A helical minibinder for an Asgard HxlR-type protein

The surface this minibinder covers is built mostly from two stretches of its target, an HTH hxlR-type domain-containing protein from the Asgard group. Helices near either end of the target chain form a patch of aromatic and aliphatic side chains, with charged residues among and around them. All structures and effects described here are predictions from models, and none has been checked by experiment.

Target sequence: MMKRWEHIFDCLSTKGVFRIIIYLAREENPVNFSQIDKNIPSIGKQAINTATLCLILNGLVEEKREPKHNQRLLCLTPFGRRIGQYLLGLLEIQE

Starting binder, 84 residues: SELDKLINKAKKKVSKVLSEYQKAGGEITDDVIEAAMKQFLKAVFEIEELEKEKSPEEIKKDVKELAKKMAKALKKALAKIQAQ

A model of the two together, with the target as the first chain:
Amino acid sequence: MMKRWEHIFDCLSTKGVFRIIIYLAREENPVNFSQIDKNIPSIGKQAINTATLCLILNGLVEEKREPKHNQRLLCLTPFGRRIGQYLLGLLEIQE
Amino acid sequence: SELDKLINKAKKKVSKVLSEYQKAGGEITDDVIEAAMKQFLKAVFEIEELEKEKSPEEIKKDVKELAKKMAKALKKALAKIQAQ
Repeated sequence: MMKRWEHIFDCLSTKGVFRIIIYLAREENPVNFSQIDKNIPSIGKQAINTATLCLILNGLVEEKREPKHNQRLLCLTPFGRRIGQYLLGLLEIQE
Repeated sequence: SELDKLINKAKKKVSKVLSEYQKAGGEITDDVIEAAMKQFLKAVFEIEELEKEKSPEEIKKDVKELAKKMAKALKKALAKIQAQ
């Protein structure tokens, strides 16, 4: 059985995950996939799908459904937000 | 890519530290995982900053030393968590 942290660090090594966490940490409200794709153009849609899936499975991102239009929205979990705030600190960016 | 290989080296080092911590009787709590994630992501940030000035081939030695520094910092953080 693969250990929990092995899944987490495989995820953190995935293309674009670092940038997605930073982007979500800057956002106050949940965002959809189109917003991520628009704001991180060098990643590509397939990589965004792969990265967001691993982030959800490892408890850093949660998916919410927008009730009016059944739209998939993404935001950091409380744990993911702590990681994201740490990364923002490394970039010397403050809210 | 060459950059991916360097990041994988840091990943393997973090995993080794956590494995050794667990084998020594340490509990893999959420606090331990969080400390490890922070140290790993700091290393990724530093590797990417080095690449801005040098090619991945030119930074191999720097990345090796950075991974050792990361592992040492993580071991220190885990010791502090255990002391609580």

At the start, the binder's first helix lay against W5 and F9 of the target, while its second helix also reached the stretch from F79 to L91. A script chose the mutations, and each step was made on the best design so far and compared with it.

Step 1, E34A in the binder's second helix, was predicted to weaken binding greatly. The glutamate had rested against the target's F79 and R82 and formed a salt bridge with the arginine. Alanine has neither the charge nor the reach for that, which may be why the variant could not be placed on the target with confidence.

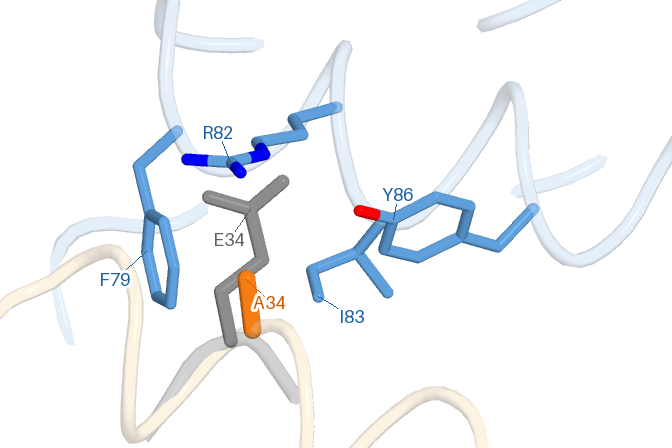
E34A near F79 and R82, with the binder's old side chain in gray, its new one in orange and the target's residues in blue. Only one of the repeated predictions is pictured each time, with dashes for its possible hydrogen bonds; only those that persist from model to model count as bonds in the text.

Step 2 made D30Q at the beginning of the same helix, a large predicted loss. The aspartate had paired with the target's R4. Glutamine can still form hydrogen bonds but carries no charge, and no reliable binding mode emerged, suggesting that the charge pair matters.

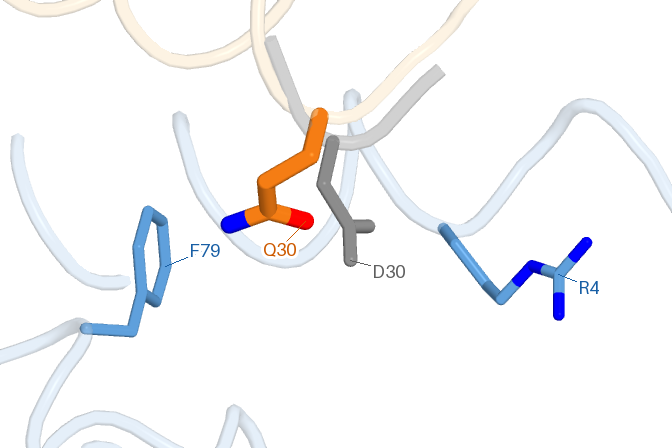
D30Q beside the target's R4 and F79.

Step 3, S15Q in the first helix, was computed to be highly unfavorable. The serine had only grazed the target's W5, yet the variant's placement became uncertain. A longer side chain might crowd the tryptophan, but so faint a contact does not explain the result.

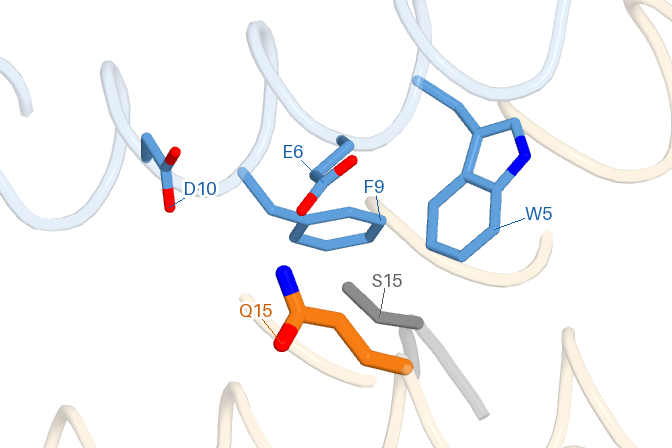
S15Q with the target's W5, E6, F9 and D10.

In step 4, A36M in the second helix was predicted to destabilize the complex severely. Alanine's methyl group had sat against the target's F9, and with methionine there was no convincing arrangement of the two chains. The ring probably leaves little room for a long side chain.

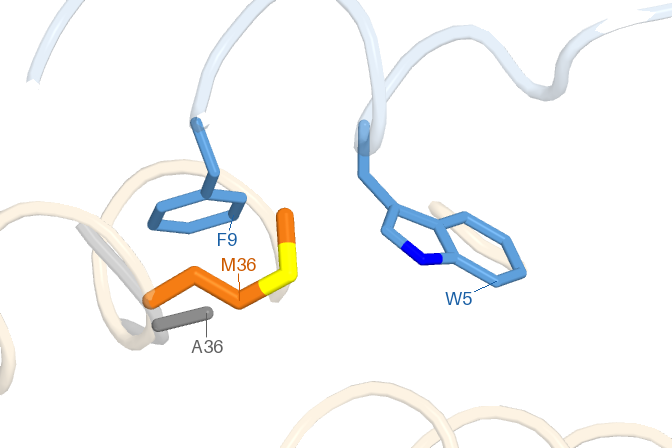
A36M, overlaid on the earlier design's pose, near the target's W5 and F9.

Step 5 combined Q22E in the first helix with F45Y in the second, and predicted affinity rose sharply. At position 22, a hydrogen bond to the target's K3 became a salt bridge, while contact with its W5 remained. At position 45, phenylalanine had touched the target's L90 and L91, whereas tyrosine met F18, L91 and Q94. A backbone hydrogen bond appeared between binder I28 and target R4, and another, between binder K38 and target Y86, disappeared. The new charge pair is a plausible source of the gain, though the step did not separate the mutations. Both were carried forward.

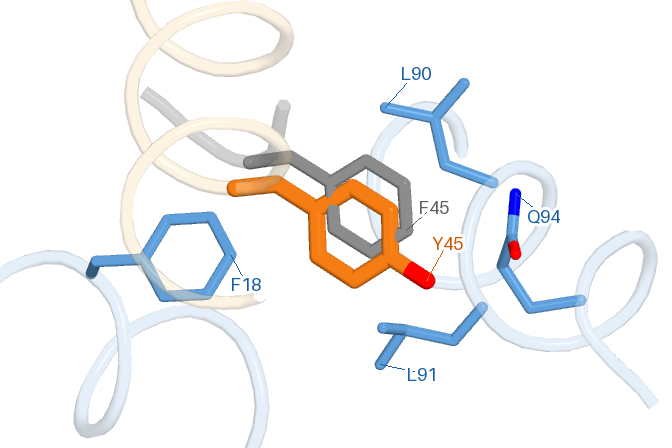
F45Y among the target's F18, L90, L91 and Q94.

Step 6, E34K, brought a large predicted loss against this new best design. The glutamate's salt bridge partner was the target's R82, so lysine would set one positive charge beside another. Repulsion could explain why the binder had no well-defined position.

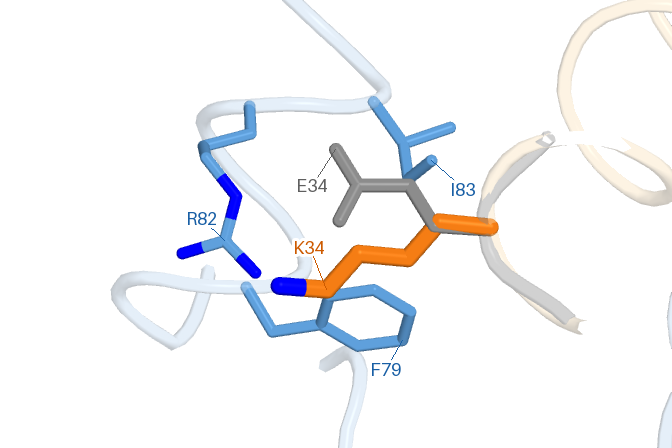
E34K, laid onto the earlier design's pose, with the target's F79, R82 and I83.

Step 7 paired E34D with Q39M, both in the second helix, and was predicted to weaken binding substantially. Aspartate kept the salt bridge to the target's R82 but, being a carbon shorter, no longer lay against F79. Methionine gave up glutamine's glancing contact with target Y86, and the backbone hydrogen bond between binder I28 and target R4 was lost. Position 34 may need length as well as charge, although Q39M could share the blame.

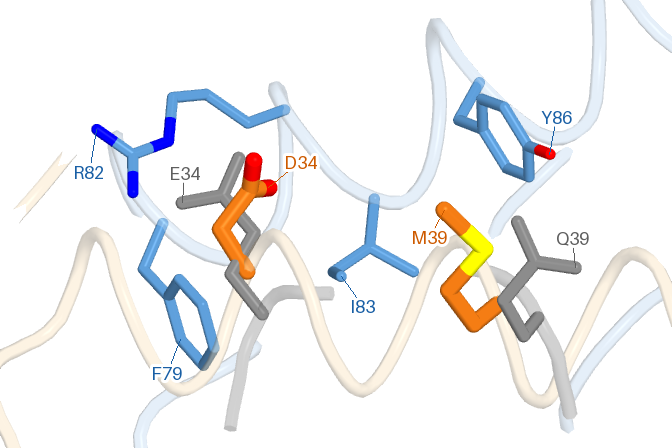
E34D and Q39M with the target's F79, R82, I83 and Y86.

Step 8 introduced A36R and Y45K in the second helix, and predicted affinity fell steeply. Alanine had contacted the target's F9, and tyrosine its F18, L91 and Q94. Both mutations put long, charged side chains against largely nonpolar surface, and no trustworthy complex resulted. Crowding at position 36 would agree with step 4, but either mutation could be responsible.

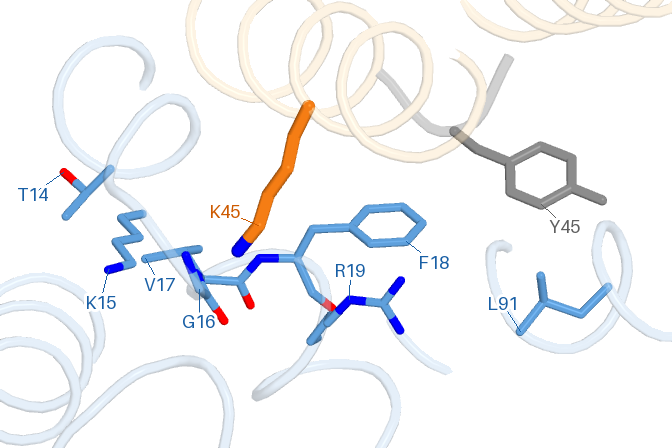
Y45K, superimposed on the earlier design's pose, near the target's F18, R19 and L91.

Step 9, Y45S alone, was predicted to strengthen binding. Serine kept the contact with the target's F18 and let go of L91 and Q94. Elsewhere, binder S15 and I33 settled against target W5 as binder E22 left it, and the backbone hydrogen bonds switched back, with binder K38 regaining target Y86 and binder I28 losing target R4. A ring at position 45 was evidently dispensable, and a small side chain may let the helices seat better. This became the best design so far, carrying E22 and S45.

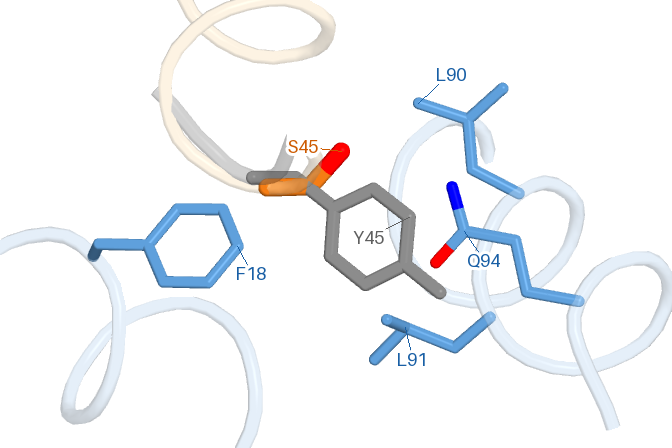
Y45S with the target's F18, L90, L91 and Q94.

Step 10, A36G in the second helix with I59L in the third, was computed to be very unfavorable. Glycine hardly reached the target's F9, and position 59 had no consistent target contact before or after. Binder S15 and I33 also came away from target W5, although E22 returned to it. Glycine removes a packing methyl group and tends to loosen helices, making it the likelier cause, but an effect of I59L within the binder cannot be excluded.

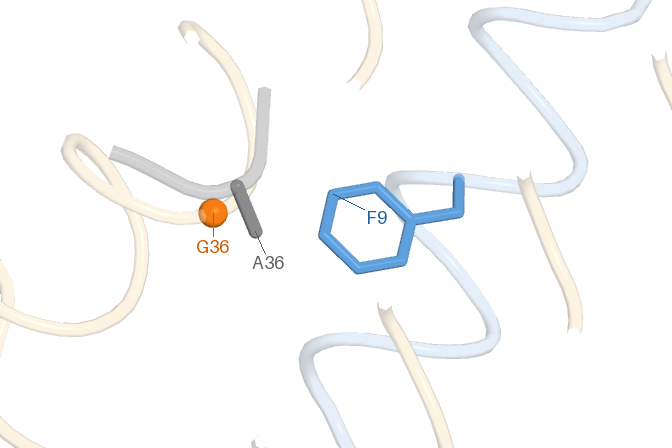
A36G next to the target's F9.

In step 11, M37I in the second helix gave a large predicted loss. Methionine had reached into a hydrophobic pocket lined by the target's I8, F9, L12, L60, F79 and I83. Isoleucine kept most of that lining but fell short of L60, and binder L41 shifted from target L12 toward F18 and Y86. The pocket seems to suit a long, flexible chain better than one branched near the backbone.

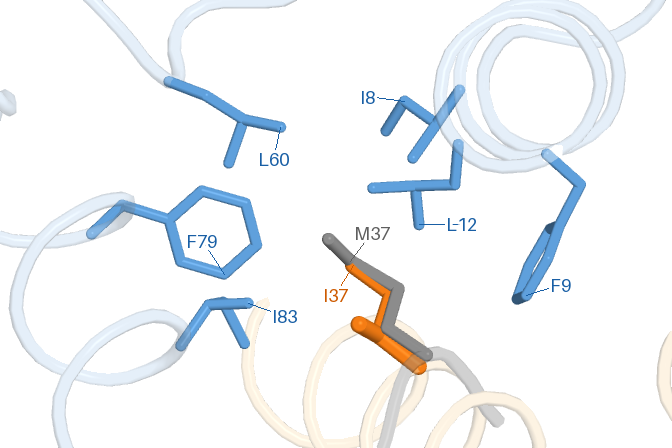
M37I among the target's I8, F9, L12, L60, F79 and I83.

Step 12 made the neighboring mutations M37W and K38V, which were predicted to destabilize the complex greatly. Beside the methionine in its pocket, the lysine had lain along the target's I83 and Y86, with a backbone hydrogen bond to the latter. The variant could not be positioned reliably. Tryptophan may be too bulky for the pocket, and valine is short and less suited to a helix, but their effects were not separated.

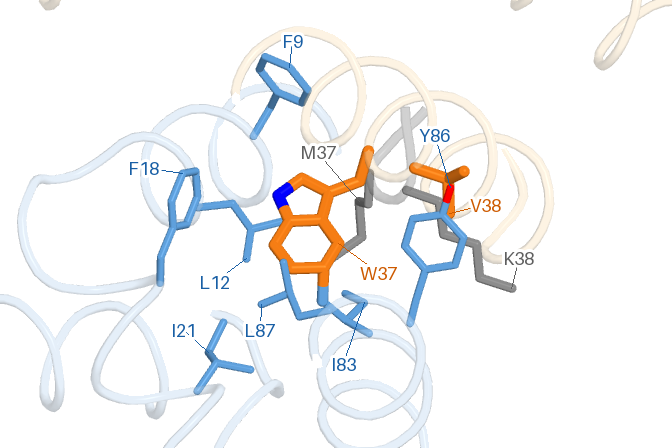
M37W and K38V with target residues including F9, L12, I83 and Y86.

With V14M in the first helix and F40W in the second, step 13 saw predicted affinity fall a long way. Both original residues had touched the target's F9, and the phenylalanine also met its L12 and S13. Enlarging both around the same ring may have overfilled a snug site, leaving no clear binding mode.

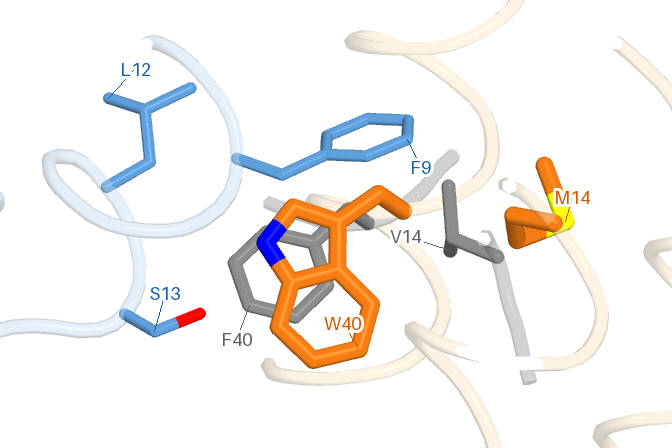
V14M and F40W around the target's F9, L12 and S13.

Step 14, K11R and E22K in the first helix, was computed to be strongly unfavorable. Binder K11 had lain on target F9 and paired with D10, while binder E22 had paired with target K3. The variant adopted a different pose, with its arginine against the target's G89 and L90 and its new lysine making no lasting contact. Reversing the charge facing K3 is a reasonable suspect, though it was not tried alone.

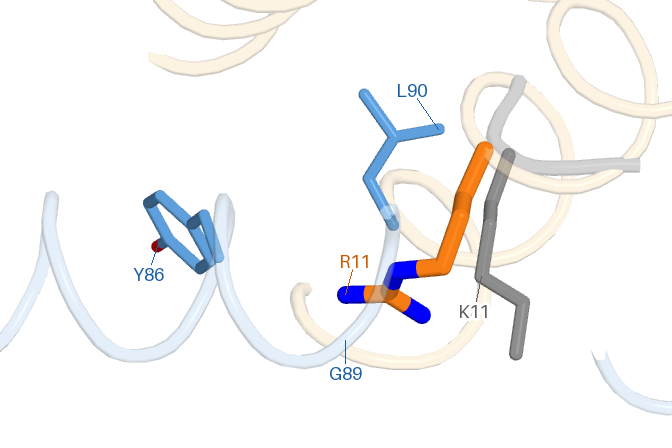
K11R, with the old binder laid onto the new pose, near the target's Y86, G89 and L90.

Step 15, E34T, was predicted to weaken binding markedly. Threonine is short, branched and neutral, a poor substitute for a glutamate that touched the target's F79 and paired with R82. The binder's placement was again uncertain, as with alanine and lysine. Of these replacements, only the acidic one, aspartate, had preserved a defined pose.

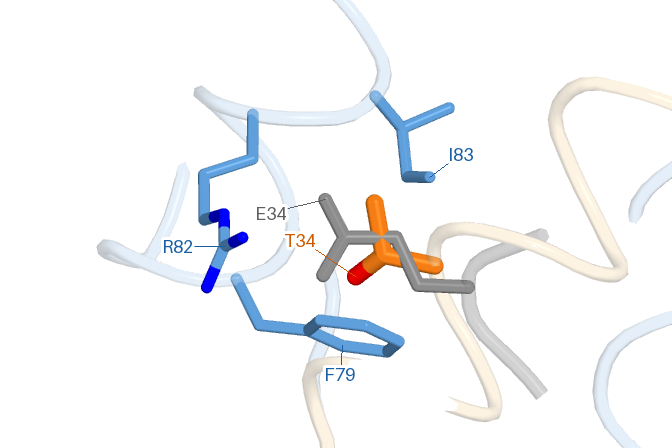
E34T beside the target's F79, R82 and I83.

Step 16 put I33Y and E48R into the second helix, for a predicted loss, though a more moderate one. Tyrosine extended isoleucine's contact with the target's W5 to include R4 and I8. The glutamate had rested on target F18 and formed a salt bridge with R19, whereas arginine only brushed S13 and F18. Binder M37 also lost contact with target F9. The broken charge pair may have outweighed the added packing, or the tyrosine may itself have disturbed the fit.

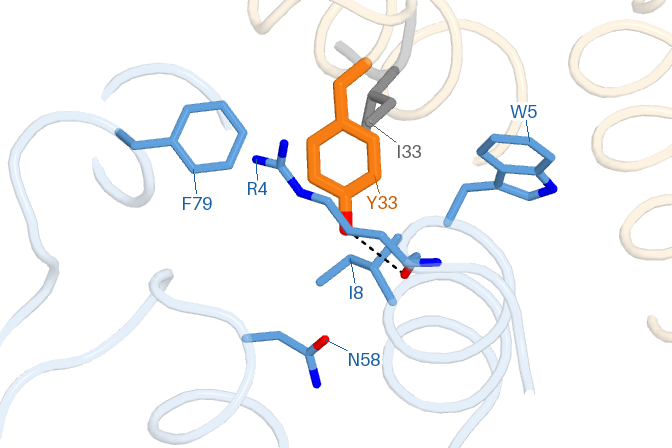
I33Y with target residues including R4, W5 and I8.

In step 17, L18E in the first helix was predicted to be strongly destabilizing to the complex. Leucine had covered the target's W5 and F9, and the variant had no dependable pose. Burying a carboxylate against those rings would strip it of water without offering an opposite charge, which probably accounts for the result.

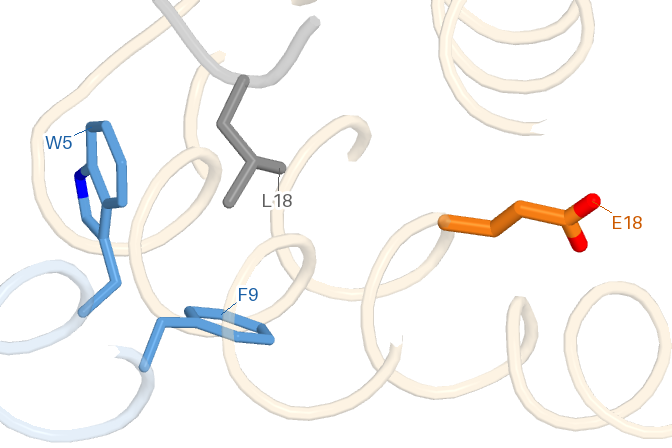
L18E, overlaid on the earlier design's pose, by the target's W5 and F9.

Step 18 tried L18F at the same position, and predicted affinity fell sharply. Phenylalanine touched the target's W5 but no longer its F9. New contacts formed elsewhere, including binder V14 with target W5, while binder I28, F40 and L41 lost target W5, S13 and L12, respectively. Being hydrophobic was apparently not enough, and leaf-flat phenylalanine may fit the two rings less well than branched leucine.

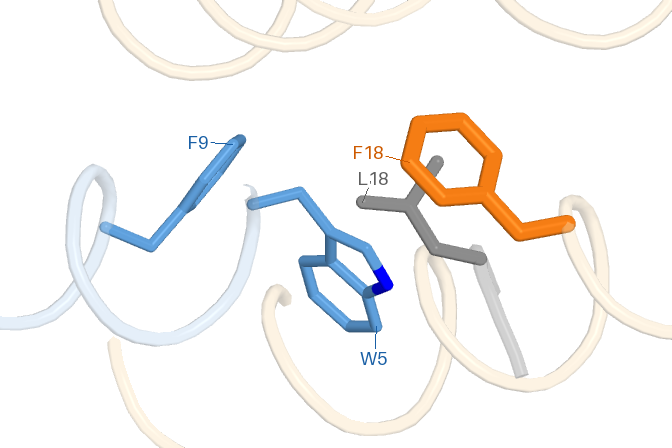
L18F by the target's W5 and F9.

The best design overall was the one from step 9. It differed from the start by Q22E and F45S, with a large predicted gain and a confidently modelled interface.

Final binder: SELDKLINKAKKKVSKVLSEYEKAGGEITDDVIEAAMKQFLKAVSEIEELEKEKSPEEIKKDVKELAKKMAKALKKALAKIQAQ

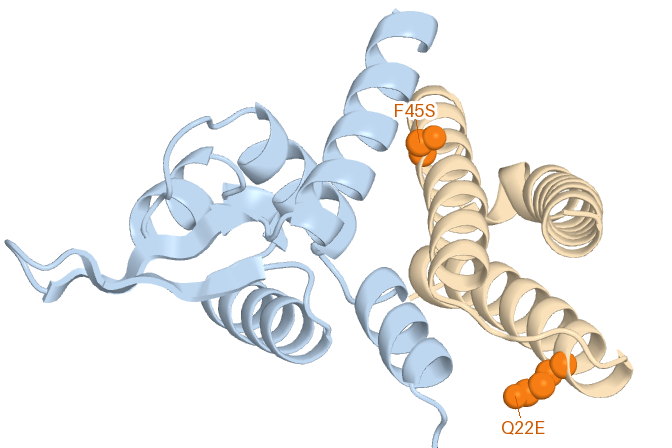
The final complex, with the target in pale blue, the binder in pale orange and the side chains that differ from the start as orange spheres.

For this target, the predictions favor a closely fitted hydrophobic center. Binder M37 reaches into the pocket that includes target L60, binder L18 spans target W5 and F9, and binder V14, A36 and F40 surround that same F9, with binder L41 nearby on target L12 and L87. Shape seems to count as much as hydrophobicity: methionine at 37, leucine at 18 and alanine at 36 each did better than another nonpolar residue tried alone.

Around that center, the predictions favor complementary charges, with binder E22, D30, E34 and E48 facing target K3, R4, R82 and R19, and binder K11 facing target D10. The evidence is clearest for aspartate at 30 and glutamate at 34, since the others were changed only in pairs. Small serines suit binder positions 15 and 45. The changes to avoid, by these predictions, are neutralizing or reversing the binder's acidic residues, burying a charge against the target's W5 and F9, and adding bulk around those rings.